# Fitting a nanobody to a helix and loop on an RTX protein

The surface covered by this nanobody had two parts: a helix with small alanines set among aspartates, and a loop rich in lysines. Both belonged to an RTX toxin hemolysin-type calcium-binding protein from Hyphomicrobiales.

Target sequence, possibly a single domain: MKECSTKYQAAKGDGSAKDKKWNDFRAKFCGADAAAADKEDEADVAKTTDKEPEKATTAAPKSVKFPKAIDKKYSSEAPAKGRLHTCVDAYHAAKDAGSLGDLKWIQKGGGYWSLCNSSIKAAG

Starting nanobody: QVQLVETGGGLVQAGGSLRLSCATSGFTSRFGVRGWYRQAPGKERELVASIFMRGVTDYADSVKGRFTISRDNAKNTISLEMNSLKPDDTAVYYCNIRDVFNAGDENWGQGTQVTVSS

Modelled complex:
Amino acid sequence: MKECSTKYQAAKGDGSAKDKKWNDFRAKFCGADAAAADKEDEADVAKTTDKEPEKATTAAPKSVKFPKAIDKKYSSEAPAKGRLHTCVDAYHAAKDAGSLGDLKWIQKGGGYWSLCNSSIKAAG
Amino acid sequence: QVQLVETGGGLVQAGGSLRLSCATSGFTSRFGVRGWYRQAPGKERELVASIFMRGVTDYADSVKGRFTISRDNAKNTISLEMNSLKPDDTAVYYCNIRDVFNAGDENWGQGTQVTVSS
């Protein structure tokens, strides 16, 4: 529990948990049910290949940030791999910041991977 | 102004260990990813390890099982524990932090030399 309170204070300090109540943060990012869900979500990230995901059928949440270009450190990779690696980094950064809301890496109607992949392709 | 200071480099015999440290200040984005890169003479700079705030890590294949990246959020530092060092690990090691959503916002330290003798 001290670890989770520390995460909450860090998130408040950098604005990523602005206006969020402790109980809402705790329910989402703390406890046994949240830890199990996070483990499943990270397993989905780890097994994702550079094959094109199914196109999202739902609109991207306005509050979630997506990259608009392949990260420069992946510019020597094939474009599909570059998009995947860029999206994985972006997903983890957004997850750290608590800015994903309920959006998971993979979900029905389009998760972060499919939305992020589309964001890079649309910009490019 | 972002400042990154690497310490802990040096000369070590093959099979030995070193621990690098990097203190950061002035980085204000909540979307930072921190990492260690290295550049050997005549080679391009390559990613060694990266770490996110929640502790998710990634490693280059050549260092998996030998190197461990860690972070101390209270001290704004990251560290790289390097074990079972090989001559091929000889390089200048750089600490890096960047905002994942701001293309071109990359911040580098001055580098610290690691030399592994046979």

Every structure and outcome here was computed, and none was tested experimentally. Residues are numbered sequentially along each chain, not by an antibody scheme. Each trial modified the parent sequence, meaning the best design up to that point.

## CDR1, CDR2 and the aromatic contacts

In the first trial, R30S, R54G and V56I together were predicted to disfavor complex formation. Binder Arg30 had rested on target Ala97, binder Val56 had met target His92, and binder Arg54 had formed a salt bridge with target Asp38. The variant could not be placed reliably, and no single substitution could be blamed.

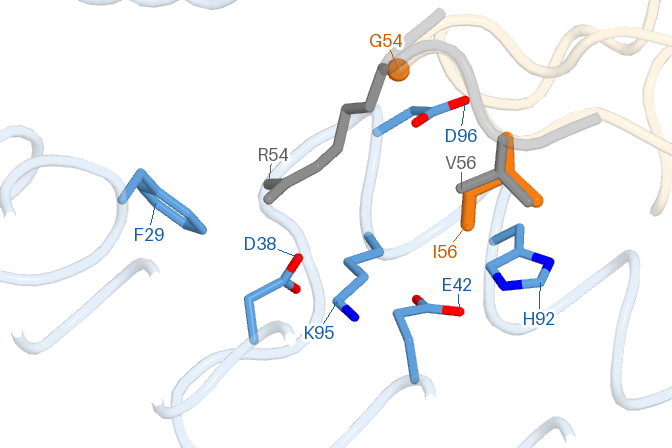
R54G and V56I overlaid on the parent's pose near target Asp38, His92 and Asp96, with old side chains gray, new ones orange and target residues blue. Here and below, any dashes link polar atoms that lie close in one sampled model; a bond that most other predictions lack is treated as absent in the text.

For the F52W and F101V variant, expected binding was far weaker than the parent sequence's. Binder Phe52 had lain along the target helix, while binder Phe101 spanned target Lys65, Phe66, Pro67 and Ala90. No dependable pose emerged. Enlarging one ring may have caused crowding, or removing the other may have left a gap.

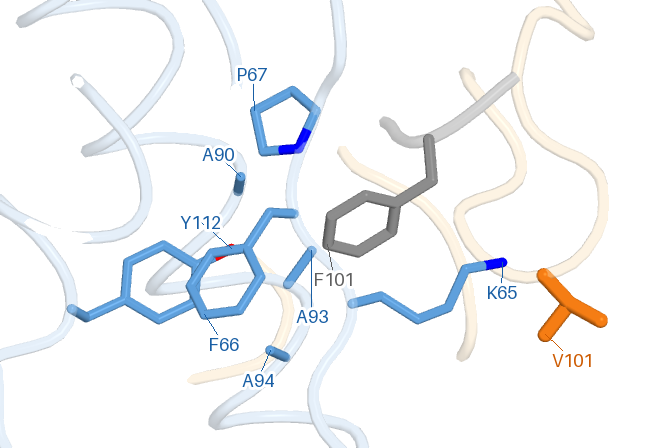
F101V overlaid on the parent's pose beside target Lys65, Phe66, Pro67 and Ala90.

Predicted binding after M53W was about unchanged, and the starting design stayed. Binder Met53 had made a backbone hydrogen bond to target Asp96. Tryptophan also bonded to Asp96 and reached target His92 and Ala93. The nanobody shifted, however, and CDR1 lost some contacts, perhaps offsetting the gains.

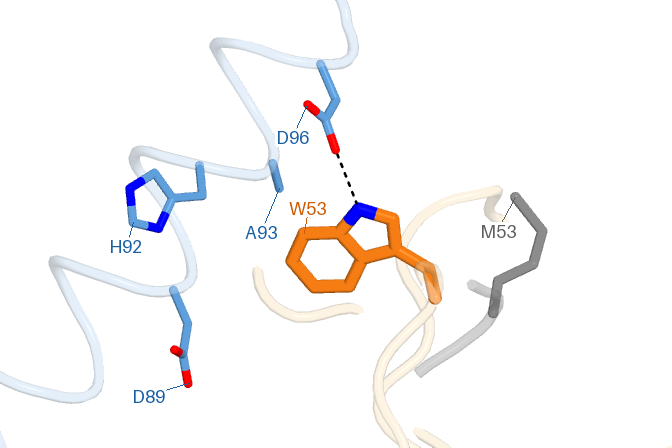
M53W near target His92, Ala93 and Asp96, with the parent overlaid on the new pose.

Introducing F31Y and G104D raised predicted affinity, and both were carried forward. Binder Tyr31 kept phenylalanine's contacts with target Lys65, Ala93, Ala94 and Ala97, while position 104 had no steady contact before or after. A new salt bridge from binder Glu106 to target Lys72 may have helped, though neither substitution was tested alone.

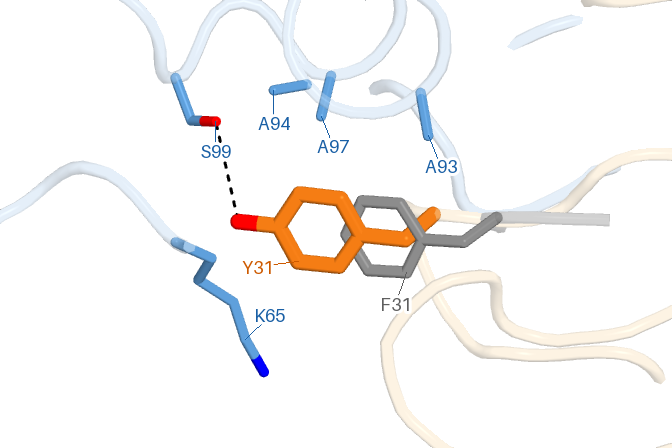
F31Y beside target Lys65, Ala93, Ala94 and Ala97.

After V33L, the binder was predicted to bind more tightly, and leucine joined the parent sequence. Binder Val33 had made no lasting contact, whereas the longer leucine just grazed target Lys73 and Asp89. It may have filled a little space between loop and helix, although such light contact was a thin explanation.

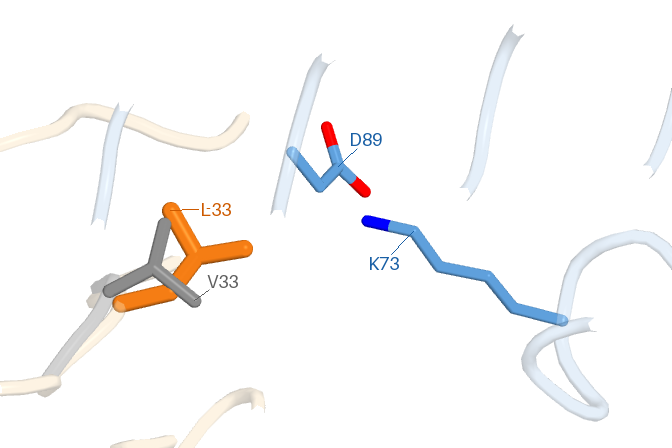
V33L near target Lys73 and Asp89.

The combination of R30S, L33T and R54G greatly weakened the predicted interaction and left no trustworthy pose. It removed the helpful leucine along with the binder arginines that had reached target Ala97 and Asp38. R30S and R54G had now shared two setbacks, but always alongside a third substitution.

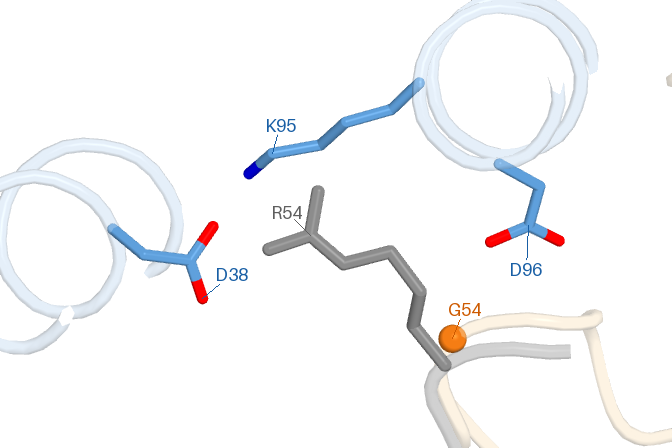
R54G overlaid on the parent's pose near target Asp38, Lys95 and Asp96.

## Along the helix, from Asp89 to Asp96

Tried on the updated parent sequence, M53W was predicted to disfavor complex formation. This time binder Trp53 lay against target Lys95 and Asp96, and the backbone hydrogen bonds from binder positions 53 and 54 to Asp96 disappeared. The extra bulk apparently did not repay their loss.

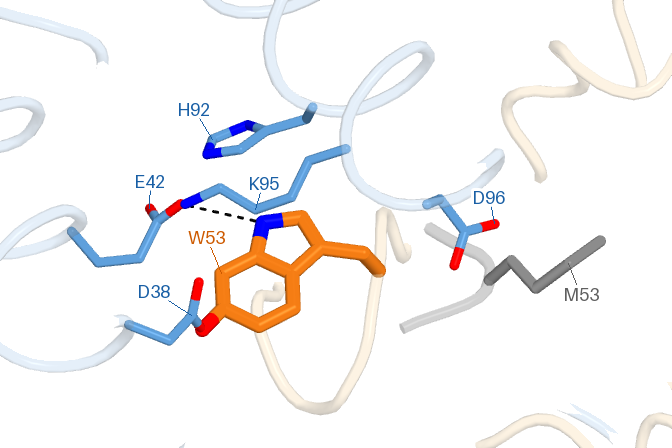
M53W near target Lys95 and Asp96, with the parent overlaid on the new pose.

For the R54L and V100I variant, expected binding was on par with that of the parent sequence, which was retained. Binder Leu54 gave up the salt bridge to target Asp38 but kept the backbone bond to target Asp96. Binder Ile100 covered target Asp89, Ala90 and Ala93, as valine had. The salt bridge therefore seemed dispensable, perhaps because arginine had also brought its positive charge close to target Lys95.

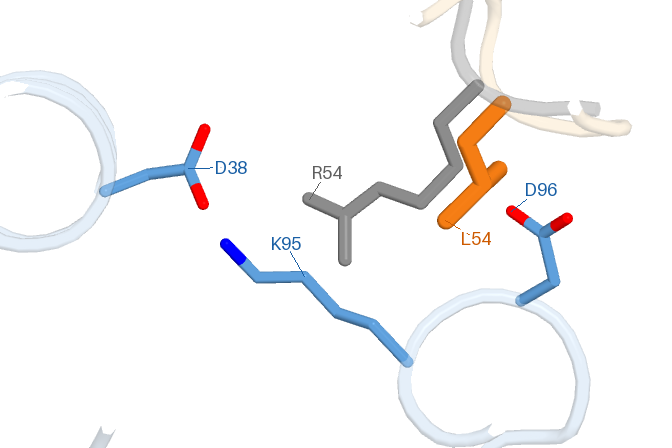
R54L beside target Asp38, Lys95 and Asp96.

Modelled binding after V56L and A103P was reduced. Binder Leu56 still met target His92, and binder Pro103, like the alanine before it, had no steady partner. The backbone bond from binder Arg54 to target Asp96 was lost, so either substitution may have disturbed how CDR2 sat.

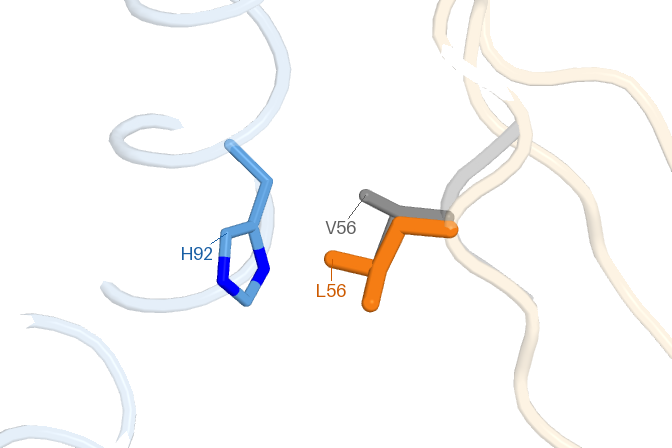
V56L beside target His92, with the parent overlaid on the new pose.

Introducing V56N and V100E sharply lowered predicted affinity, with no credible pose. Both binder valines had rested on the target helix, Val56 at His92 and Val100 at Asp89, Ala90 and Ala93. Glutamate plausibly suffered beside an aspartate and nonpolar alanines, though the polar asparagine may have contributed.

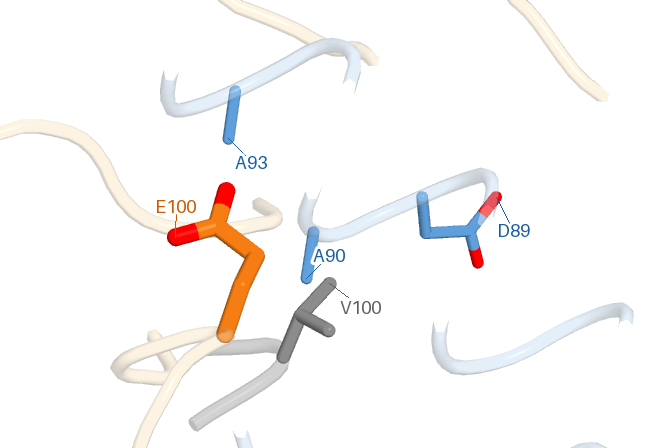
V100E near target Asp89, Ala90 and Ala93.

## Around target Asp71 and Lys73

After R98M, the binder was expected to bind far more loosely. Binder Arg98 had formed a salt bridge with target Asp71, despite lying near the positive target Lys73. Methionine offered a long side chain without the charge, and the variant found no convincing placement. This lone substitution suggested that the salt bridge was an anchor.

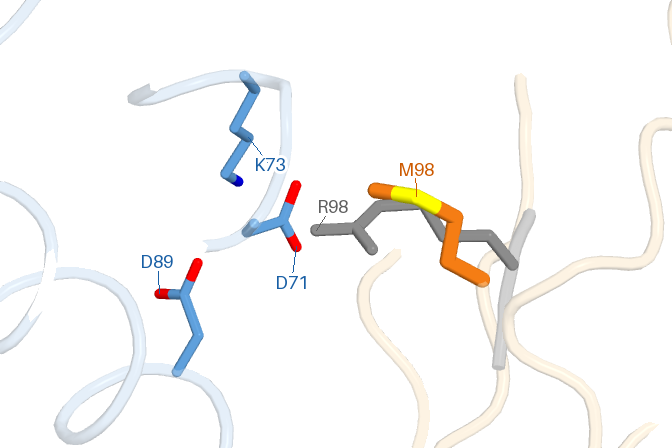
R98M overlaid on the parent's pose near target Asp71, Lys73 and Asp89.

The computed effect of G32A, L33T and V56I was a weaker interaction. Binder position 32 still made no steady contact, and binder Ile56 stayed against target His92. Binder Thr33 lost leucine's light touch on target Lys73 and Asp89, and binder Val100 also parted from Asp89. That fit a preference for leucine's reach at position 33, without isolating it.

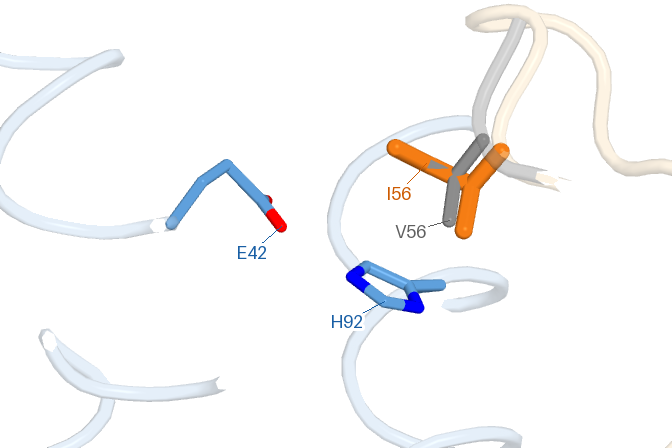
V56I near target Glu42 and His92.

R30Y with R98K was predicted to disfavor complex formation by a wide margin, and the pose became uncertain. The binder's arginines had met target Ala97 and Asp71, respectively. Lysine preserved the charge at position 98 but lacked arginine's reach and forked hydrogen-bonding group. That geometry may have mattered, although the tyrosine could also have been responsible.

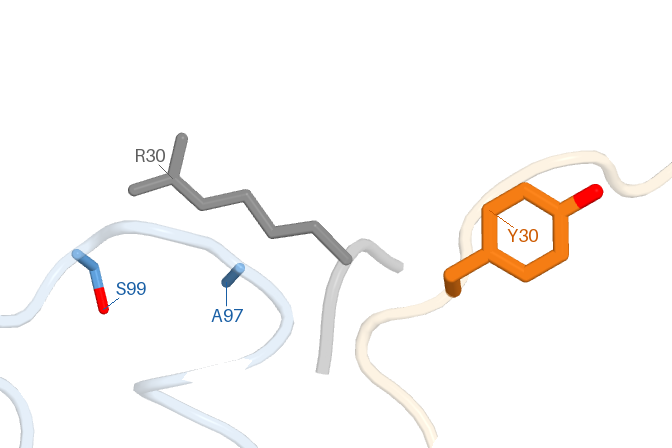
R30Y overlaid on the parent's pose near target Ala97 and Ser99.

## CDR2 and CDR3 across helix and loop

For the S29G, M53W and A103P variant, expected binding was far weaker than the parent sequence's. The nanobody shifted, and binder Pro103 reached target Pro67, Ala69, Ile70 and Asp71. Binder Trp53 traded methionine's hold on target Asp96 for Ala93, while position 29 still had no steady partner. CDR1 lost contacts with target Lys65, Ala94 and Ala97. These losses may have outweighed the new contacts on the target loop.

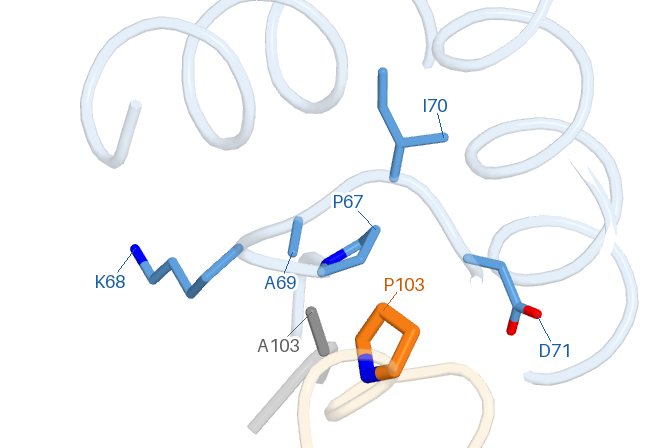
A103P near target Pro67, Ala69, Ile70 and Asp71, with the parent overlaid on the new pose.

Predicted binding after M53W, R54N and A103P was greatly improved, and all three were kept. The pose again shifted, with the same CDR1 losses, and binder Pro103 settled on target Pro67, Ala69 and Asp71. Here, though, binder Trp53 covered both target Ala93 and Asp96, and binder Tyr31 gained hydrogen bonds to Asp96 and the backbone of target Ala97. Binder Asn54 kept none of arginine's contacts.

This variant differed from the previous one only in having Ser29 and Asn54. Releasing the arginine may have let the nanobody settle onto the helix, or serine may have held CDR1 in shape better than flexible glycine.

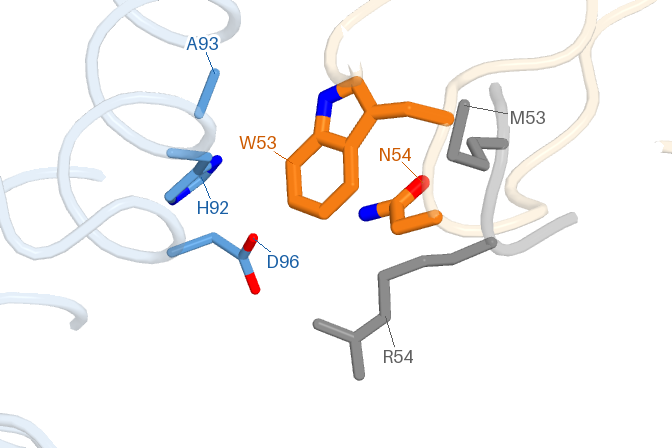
M53W and R54N near target His92, Ala93 and Asp96, with the parent overlaid on the new pose.

## The whole interface

That last variant was the best overall and was predicted to bind far better than the starting design. It carried F31Y, V33L, M53W, R54N, A103P and G104D.

Final nanobody: QVQLVETGGGLVQAGGSLRLSCATSGFTSRYGLRGWYRQAPGKERELVASIFWNGVTDYADSVKGRFTISRDNAKNTISLEMNSLKPDDTAVYYCNIRDVFNPDDENWGQGTQVTVSS

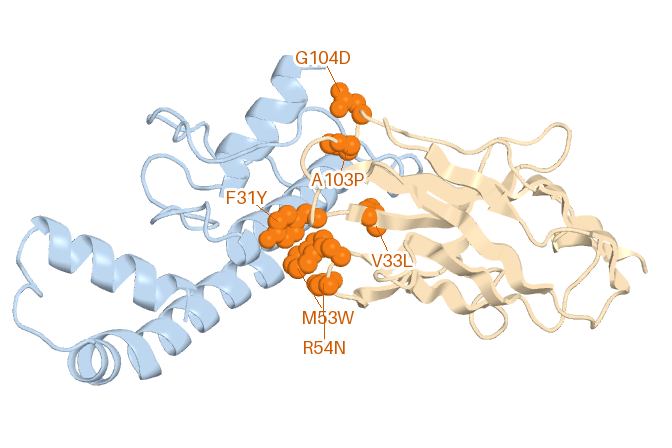
The final complex, with the target pale blue, the binder pale orange and side chains that differ from the start shown as orange spheres.

On the target helix, the predictions favored aromatic side chains. Binder Tyr31, Trp53 and Phe101 covered the alanines, with Tyr31 also hydrogen bonding to target Asp96, while binder Phe52 lay against target Asp89.

On the target loop, they favored arginine at binder position 98 to pair with Asp71, and leucine at 33 to reach Lys73, whose charge was met by binder Ser50 and Asp58. Proline at 103 fitted against the same loop, but it and Trp53 came with a gain only when combined with Asn54.

The predictions argued most directly against removing the charge at binder position 98. More tentatively, since these changes came in groups, they argued against resizing Phe52 and Phe101, shortening Leu33, pairing R30S with R54G, or placing an acid at position 100 beside target Asp89.